# A nanobody against pyruvate dehydrogenase E1 subunit beta

A leucine on a strand of the target, beside a helix bearing valines and acidic side chains, marks the site this nanobody covers. The target is the beta subunit of pyruvate dehydrogenase E1 from Enterobacteriaceae, possibly just one domain of it. Every structure and outcome here is computed, and none is measured in an assay.

Target sequence: MPGAVITLREGRDIALVATGSTVHEIVDAAELLAEQGIEAKVVSVPSIRPCDTQALLAALQGCRAVITVEEHNVNGGLGSLVAEVLAEGGAGIPLKRLGIPDGEYAAAADRGWLRQHHGFDAPAIAALARTLG

Starting nanobody: EVQLVESGGGQVETGGSLRLSCQASGSISSIKLMAWFRQRPGKEREFVATIGSKSGRTTYGSSVKGRFTISRDNAKSTVYLQMNSLKPEDTAVYYCYALGKWDQSWGQGTQVTVSS

Folding the sequences together gives this model.
């Protein structure tokens, strides 16, 4: 389903949004948050081009904050798409974007180490979400 | 790789019940969650219910909460969707979904038709 936005877990507090191989990290983060009484919404965006931006906005409405997670640079990827959608939709929802900062490249690095090093493995995502709640 | 096979669809009257089954096979130890989605006529595929593989925690779409129950039988590697108090607007193709660490899988879908 090109451009589909896939809700994997309903919630009403923080929305966790990921693309590609980072989706399992937000699923695990939501489980950690549930242990603390926080009901995170989990949204997978398999493709950012194309993406059903109306469905994405609808999925994020009502949440008090959004965290995006991606293994790519935060600029020009999922985080940028969500930022545009929230801004154009007038949602006023705070956004935190997790990914590889501009100028960094670690092609030979283990994916798990890369996620831990840049703060977007499941424990780090859950910790950030708690500070926003 | 995980393969998913749905069953249990069919025709039922308004107010009736059906139970869908989804049996997973293949690399099932890697599964993080399983879910049911549906595609109503002329609509996009939408979320119905999710169950976490380890925790067993469930969440539901607002249109089905209180009427549908997702459950699992780990010994059979099977996830169920018990659908009660069915309405004509529940008519859809229902899809099983599994998310693993490295992949995701969809079933082929099973038709549920709720007559007036």

Numbering runs sequentially along each chain, without an antibody scheme. The leucine is target L8, on the I6–R9 strand, and the neighbouring helical face runs from V23 to E35. Each round alters the incumbent, the best binder so far, and is judged against it.

## Round 1: L33F

The L33F variant's affinity probably sinks far below the incumbent's. In CDR1, L33 rests against target L8, whereas the phenylalanine variant finds no reliable binding mode. The ring may be too bulky for this spot.

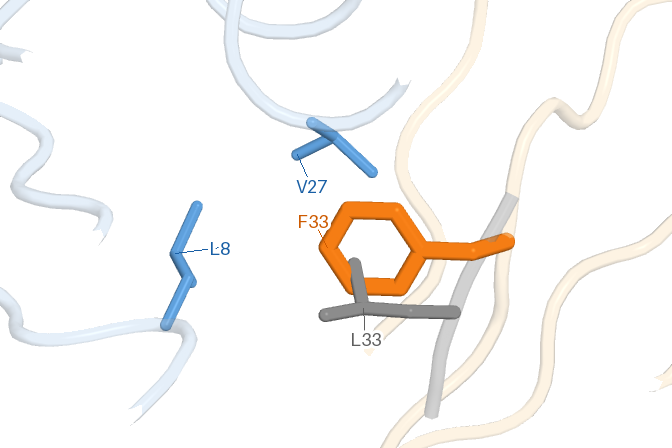
L33F near target L8 and V27, with the old side chain gray, the new one orange and target residues blue. The close-ups each come from a single predicted structure, whose polar contacts are dashed; only those that persist from model to model count as bonds in the text.

## Round 2: K101S

Where K101S is made in CDR3, predicted affinity falls steeply. The lysine lies against target H24, and with serine the complex has no dependable placement. Serine plausibly lacks the reach to cover the histidine.

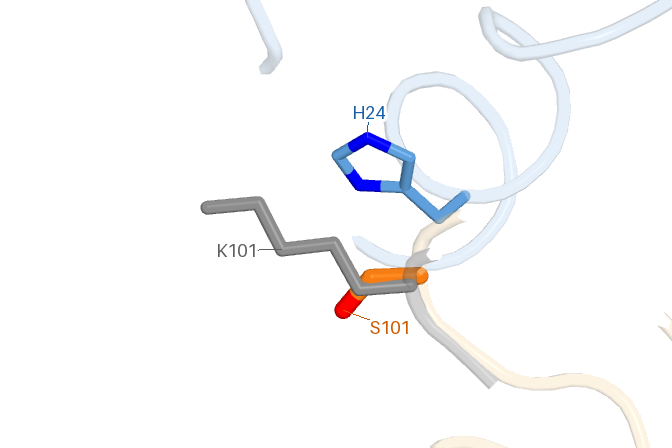
K101S near target H24, with the variant laid onto the earlier design's pose.

## Round 3: L99W

L99W is predicted to weaken binding greatly. This CDR3 leucine meets target V23 and V27, a natural aliphatic match. The tryptophan variant docks uncertainly, perhaps because the indole cannot fit against the helix.

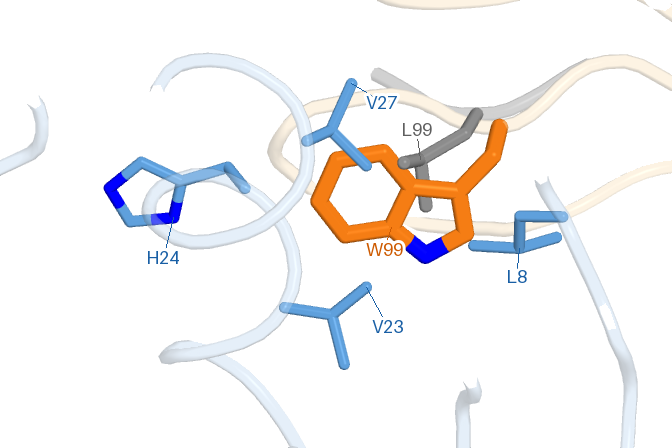
L99W near target L8, V23, H24 and V27.

## Round 4: L33I

The L33I variant probably binds far more weakly than the incumbent. Leucine's contact with target L8 gives way to an unresolved pose. Isoleucine is the same size but branches nearer the backbone, so shape seems to matter here as well as bulk.

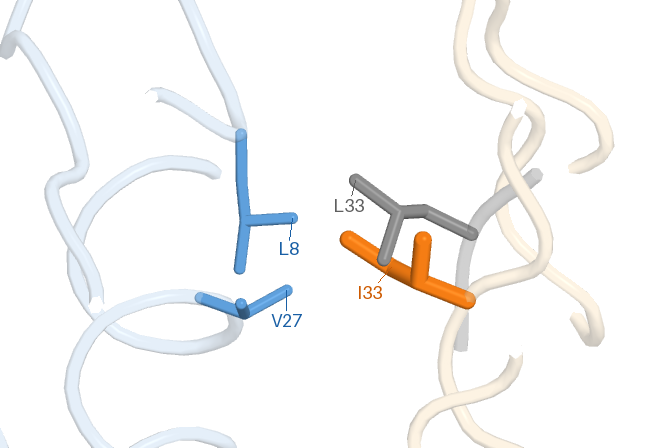
L33I near target L8 and V27.

## Round 5: R57K and Y97L

With R57K and Y97L, modelled affinity drops sharply. In CDR2, R57 forms a salt bridge with target E31 and touches A34, while Y97 in CDR3 leans on target L8. Charge and hydrophobicity survive, yet no trustworthy pose emerges, and either substitution could be responsible.

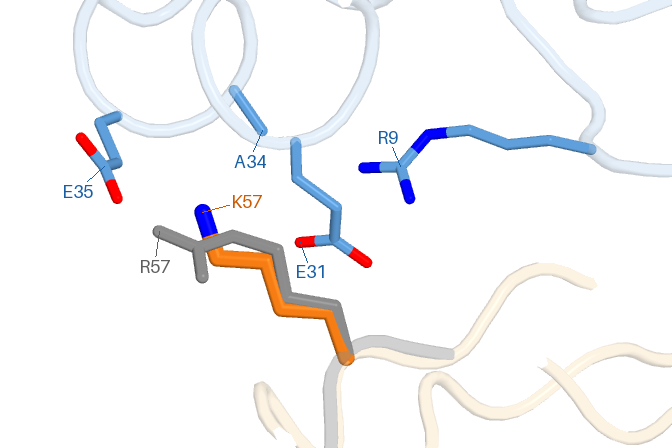
R57K near target R9, E31, A34 and E35, with the variant laid onto the earlier design's pose.

## Round 6: K32Y and L33K

Together, K32Y and L33K are predicted to weaken binding severely. In CDR1, K32 lies along target H24 and D28, forming a salt bridge with the latter. The pair removes that charge and puts one where L33 meets hydrophobic target L8. Either could explain why the variant has no settled placement.

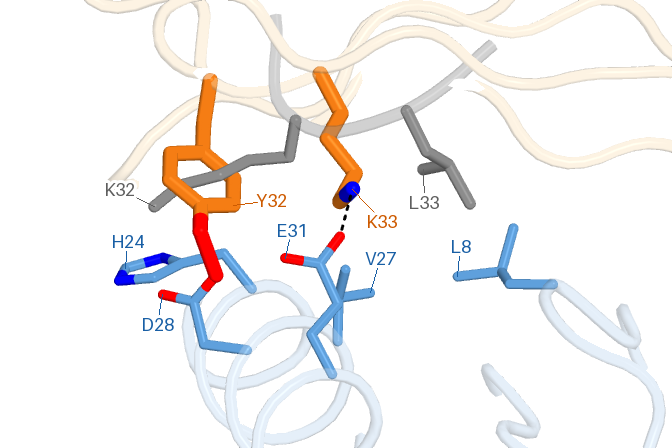
K32Y and L33K near target L8, H24, V27, D28 and E31.

## Round 7: W102Y

The W102Y variant's affinity probably rises above the incumbent's. The CDR3 tryptophan only grazes target R111, and tyrosine makes no lasting target contact. Elsewhere, binder L33 gains target V27, and framework E44 comes near the like charge of target D52. These mixed shifts do not clearly explain the gain. W102Y is carried forward.

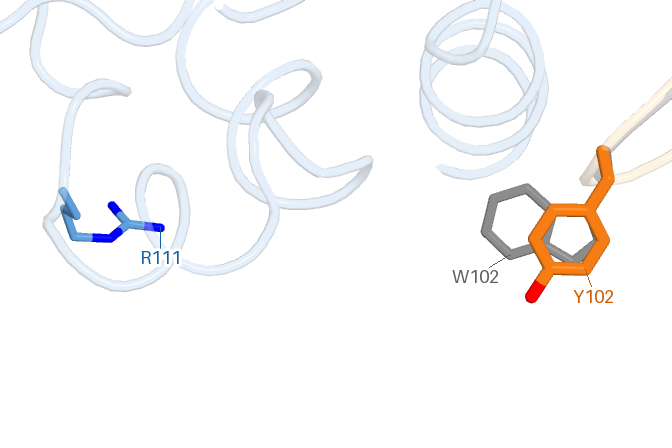
W102Y near target R111.

## Round 8: G52F and Q104E

Where G52F and Q104E are made, predicted affinity climbs. The CDR2 glycine hardly reaches target E31, but phenylalanine lies against R9, V27 and E31, bridging strand and helix. In CDR3, Q104 has no persistent contact, and glutamate just brushes target I6 and P46.

Binder L33 picks up target L8 again, while binder K32 loses its packing on target D28, keeping the salt bridge, and binder L99 leaves target V27. Filling the space beside the glycine is an attractive explanation, though neither substitution is tested alone. Both join the incumbent.

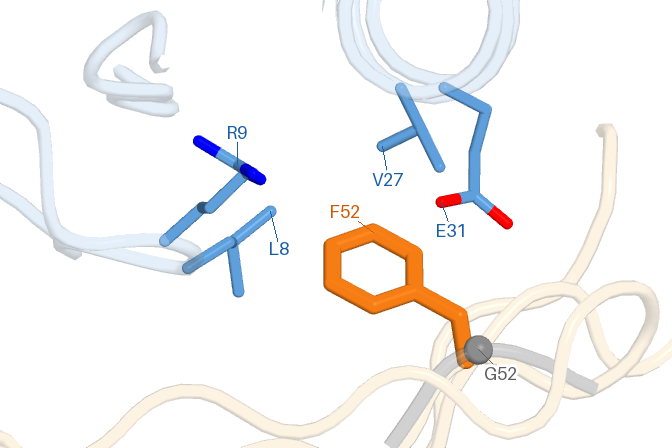
G52F near target L8, R9, V27 and E31.

## Round 9: K101A

K101A is predicted to weaken binding. Lysine's packing against target H24 is replaced by a backbone hydrogen bond to that residue, which apparently does not compensate. As with serine, a short side chain seems to leave the histidine poorly covered.

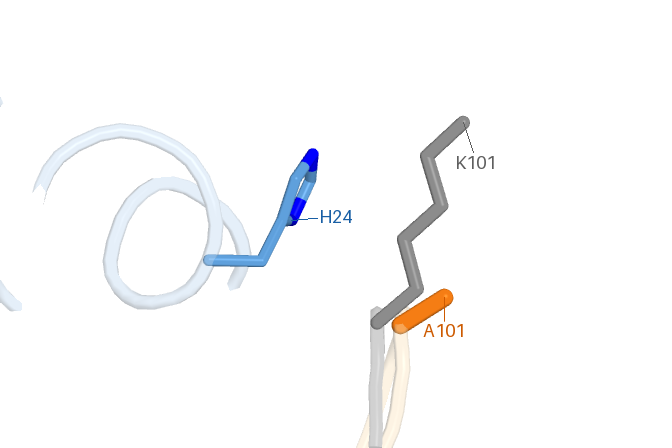
K101A near target H24.

## Round 10: T59V

The T59V variant's affinity probably falls well below the incumbent's. In CDR2, T59 touches target R9 and hydrogen bonds to the backbone of E10. Valine keeps the R9 contact but loses the bond, and framework F47 leaves target T7. The two side chains are similar in shape, which points to the hydroxyl.

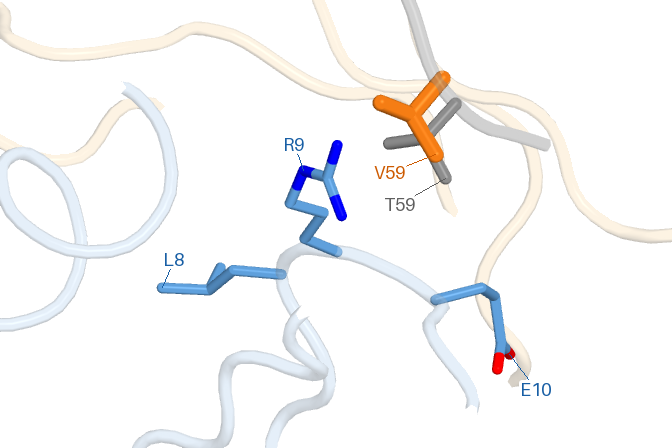
T59V near target L8, R9 and E10.

## Round 11: L33V and F52L

With L33V and F52L, computed affinity plunges. Binder position 33 keeps target V27 but loses L8, and position 52 keeps target E31 but loses R9 and V27. The F47 contact with target T7 and the T59 bond to target E10 also go. Both smaller side chains release the strand, so the blame cannot be divided.

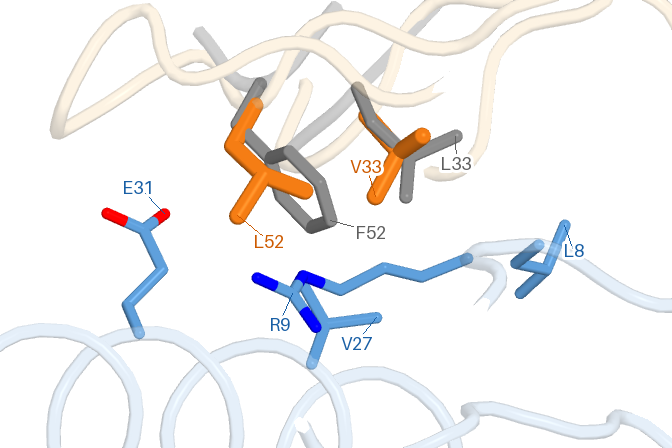
F52L and L33V near target L8, R9, V27 and E31.

## Round 12: K32T

K32T is predicted to weaken binding greatly. Threonine touches target V27 but gives up lysine's H24 contact and D28 salt bridge. Binder R57 also loses target A34, and T59 its bond to target E10. A short, neutral side chain seems a poor partner for the aspartate.

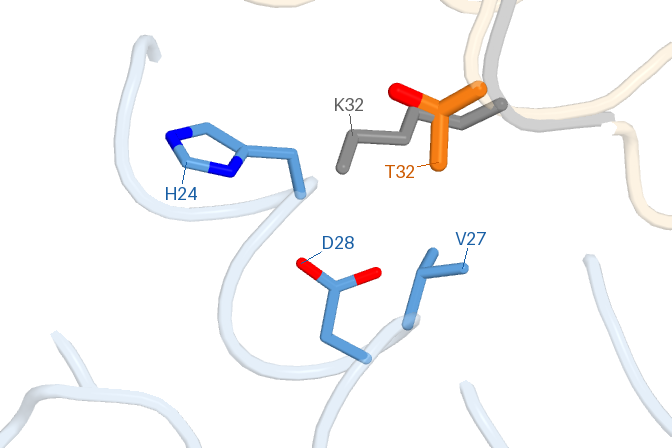
K32T near target H24, V27 and D28.

## Round 13: S55N

The S55N variant probably binds much less tightly than the incumbent. This CDR2 serine hydrogen bonds to target E31. Asparagine can also donate such a bond, but the variant cannot be placed reliably, suggesting that the longer amide has the wrong geometry.

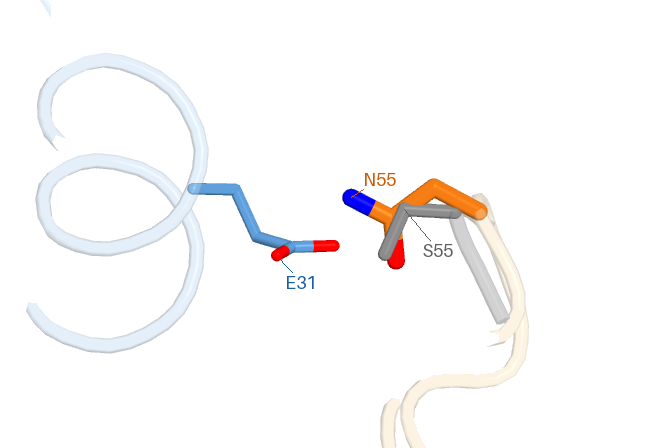
S55N near target E31, with the variant laid onto the earlier design's pose.

## Round 14: Y97F and L99I

Where Y97F and L99I are made, predicted affinity drops steeply. Phenylalanine keeps tyrosine's contact with target L8, isoleucine keeps target V23 and adds L8, and framework W106 gains target I6. Binder T59, however, loses its bond to target E10. That loss may outweigh the added packing, but it cannot be traced to either substitution.

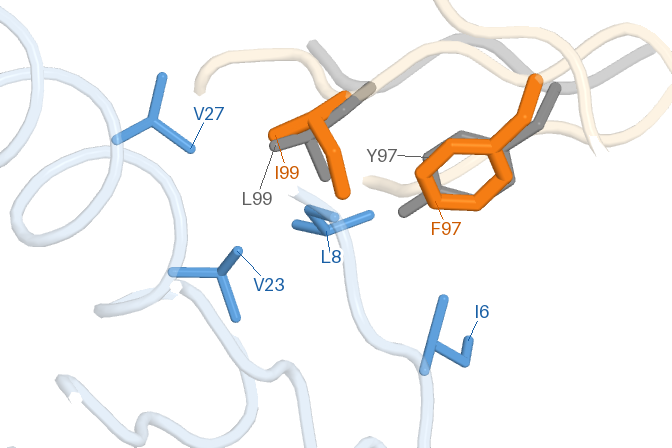
L99I and Y97F near target I6, L8, V23 and V27.

## Round 15: F52W

F52W is predicted to weaken binding severely. Tryptophan retains target R9, V27 and E31 and adds a hydrogen bond to the V27 backbone, while framework F37 gains target L8. Yet binder L33 loses target L8, F47 loses target T7, and T59 loses its bond to target E10. The larger ring may shift the nanobody along the strand.

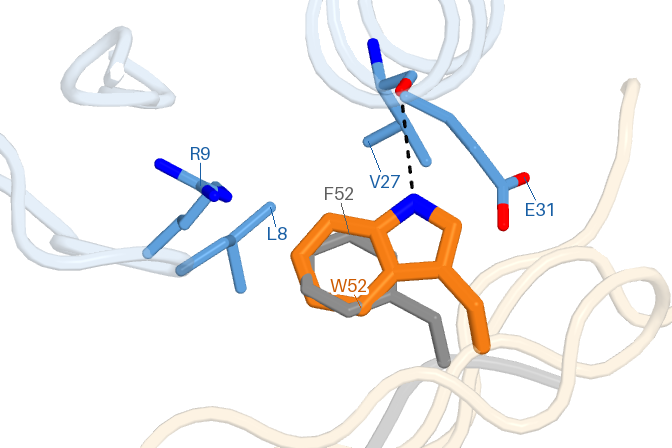
F52W near target L8, R9, V27 and E31.

## Round 16: R57Y

The R57Y variant's affinity probably sinks far below the incumbent's. Tyrosine leans on target R9, giving up arginine's salt bridge with E31 and contact with A34. The T59 bond to target E10 disappears too. Losing the charge pair is a likely cause, though round 5 leaves open whether lysine could serve.

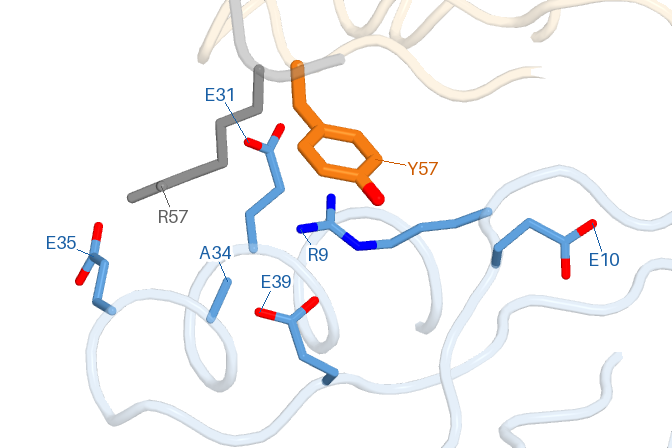
R57Y near target R9, E10, E31, A34, E35 and E39.

## Round 17: F52V and Y97V

With F52V and Y97V, modelled affinity falls sharply. Valines replace the ring that spans target R9, V27 and E31 and the ring that meets target L8, and no convincing pose remains. Both may be too short, but their effects are not separated.

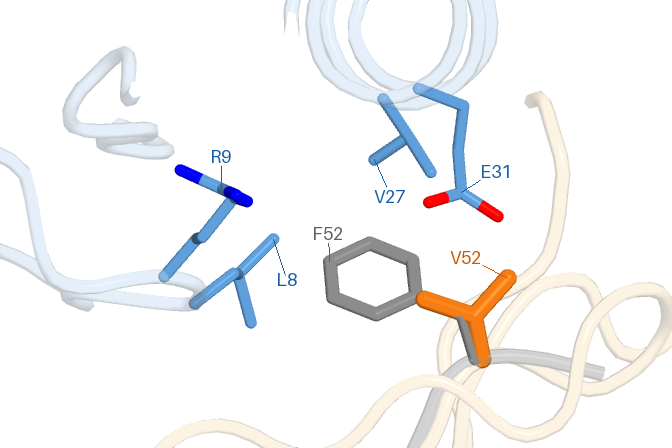
F52V near target L8, R9, V27 and E31, with the variant laid onto the earlier design's pose.

## What this target wants from a binder

The best design is the round 8 incumbent, carrying G52F, W102Y and Q104E. It is predicted to bind far more strongly than the starting nanobody, with a confidently modelled interface.

Final nanobody: EVQLVESGGGQVETGGSLRLSCQASGSISSIKLMAWFRQRPGKEREFVATIFSKSGRTTYGSSVKGRFTISRDNAKSTVYLQMNSLKPEDTAVYYCYALGKYDESWGQGTQVTVSS

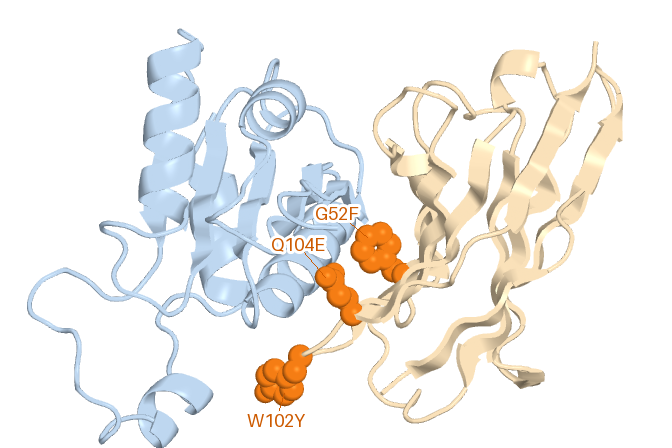
The whole final complex, with the target pale blue, the binder pale orange and side chains that differ from the start as orange spheres.

The predictions favor closely fitted hydrophobic cover over target L8, V23 and V27, supplied by binder L33, F52, Y97 and L99. Leucine suits positions 33 and 99, and phenylalanine is the best side chain seen at 52. Framework F37 and F47 extend the cover along the strand.

Along the helix, the predictions favor positive side chains at binder 32 and 57, facing target D28 and E31, a small hydroxyl at 55 for E31, and a long lysine at 101 against H24. Binder T50 and T59 hydrogen bond to the target backbone at L8 and E10. The T59 bond is missing from many variants predicted to be much weaker, even some with new contacts.

The changes to avoid, on these predictions, are tryptophan at binder 52 or 99, phenylalanine or isoleucine at 33, short side chains at 101, and loss of either salt bridge or the T59 hydroxyl. Binder 102 and 104, which make little target contact, are the positions that appear to leave room for change.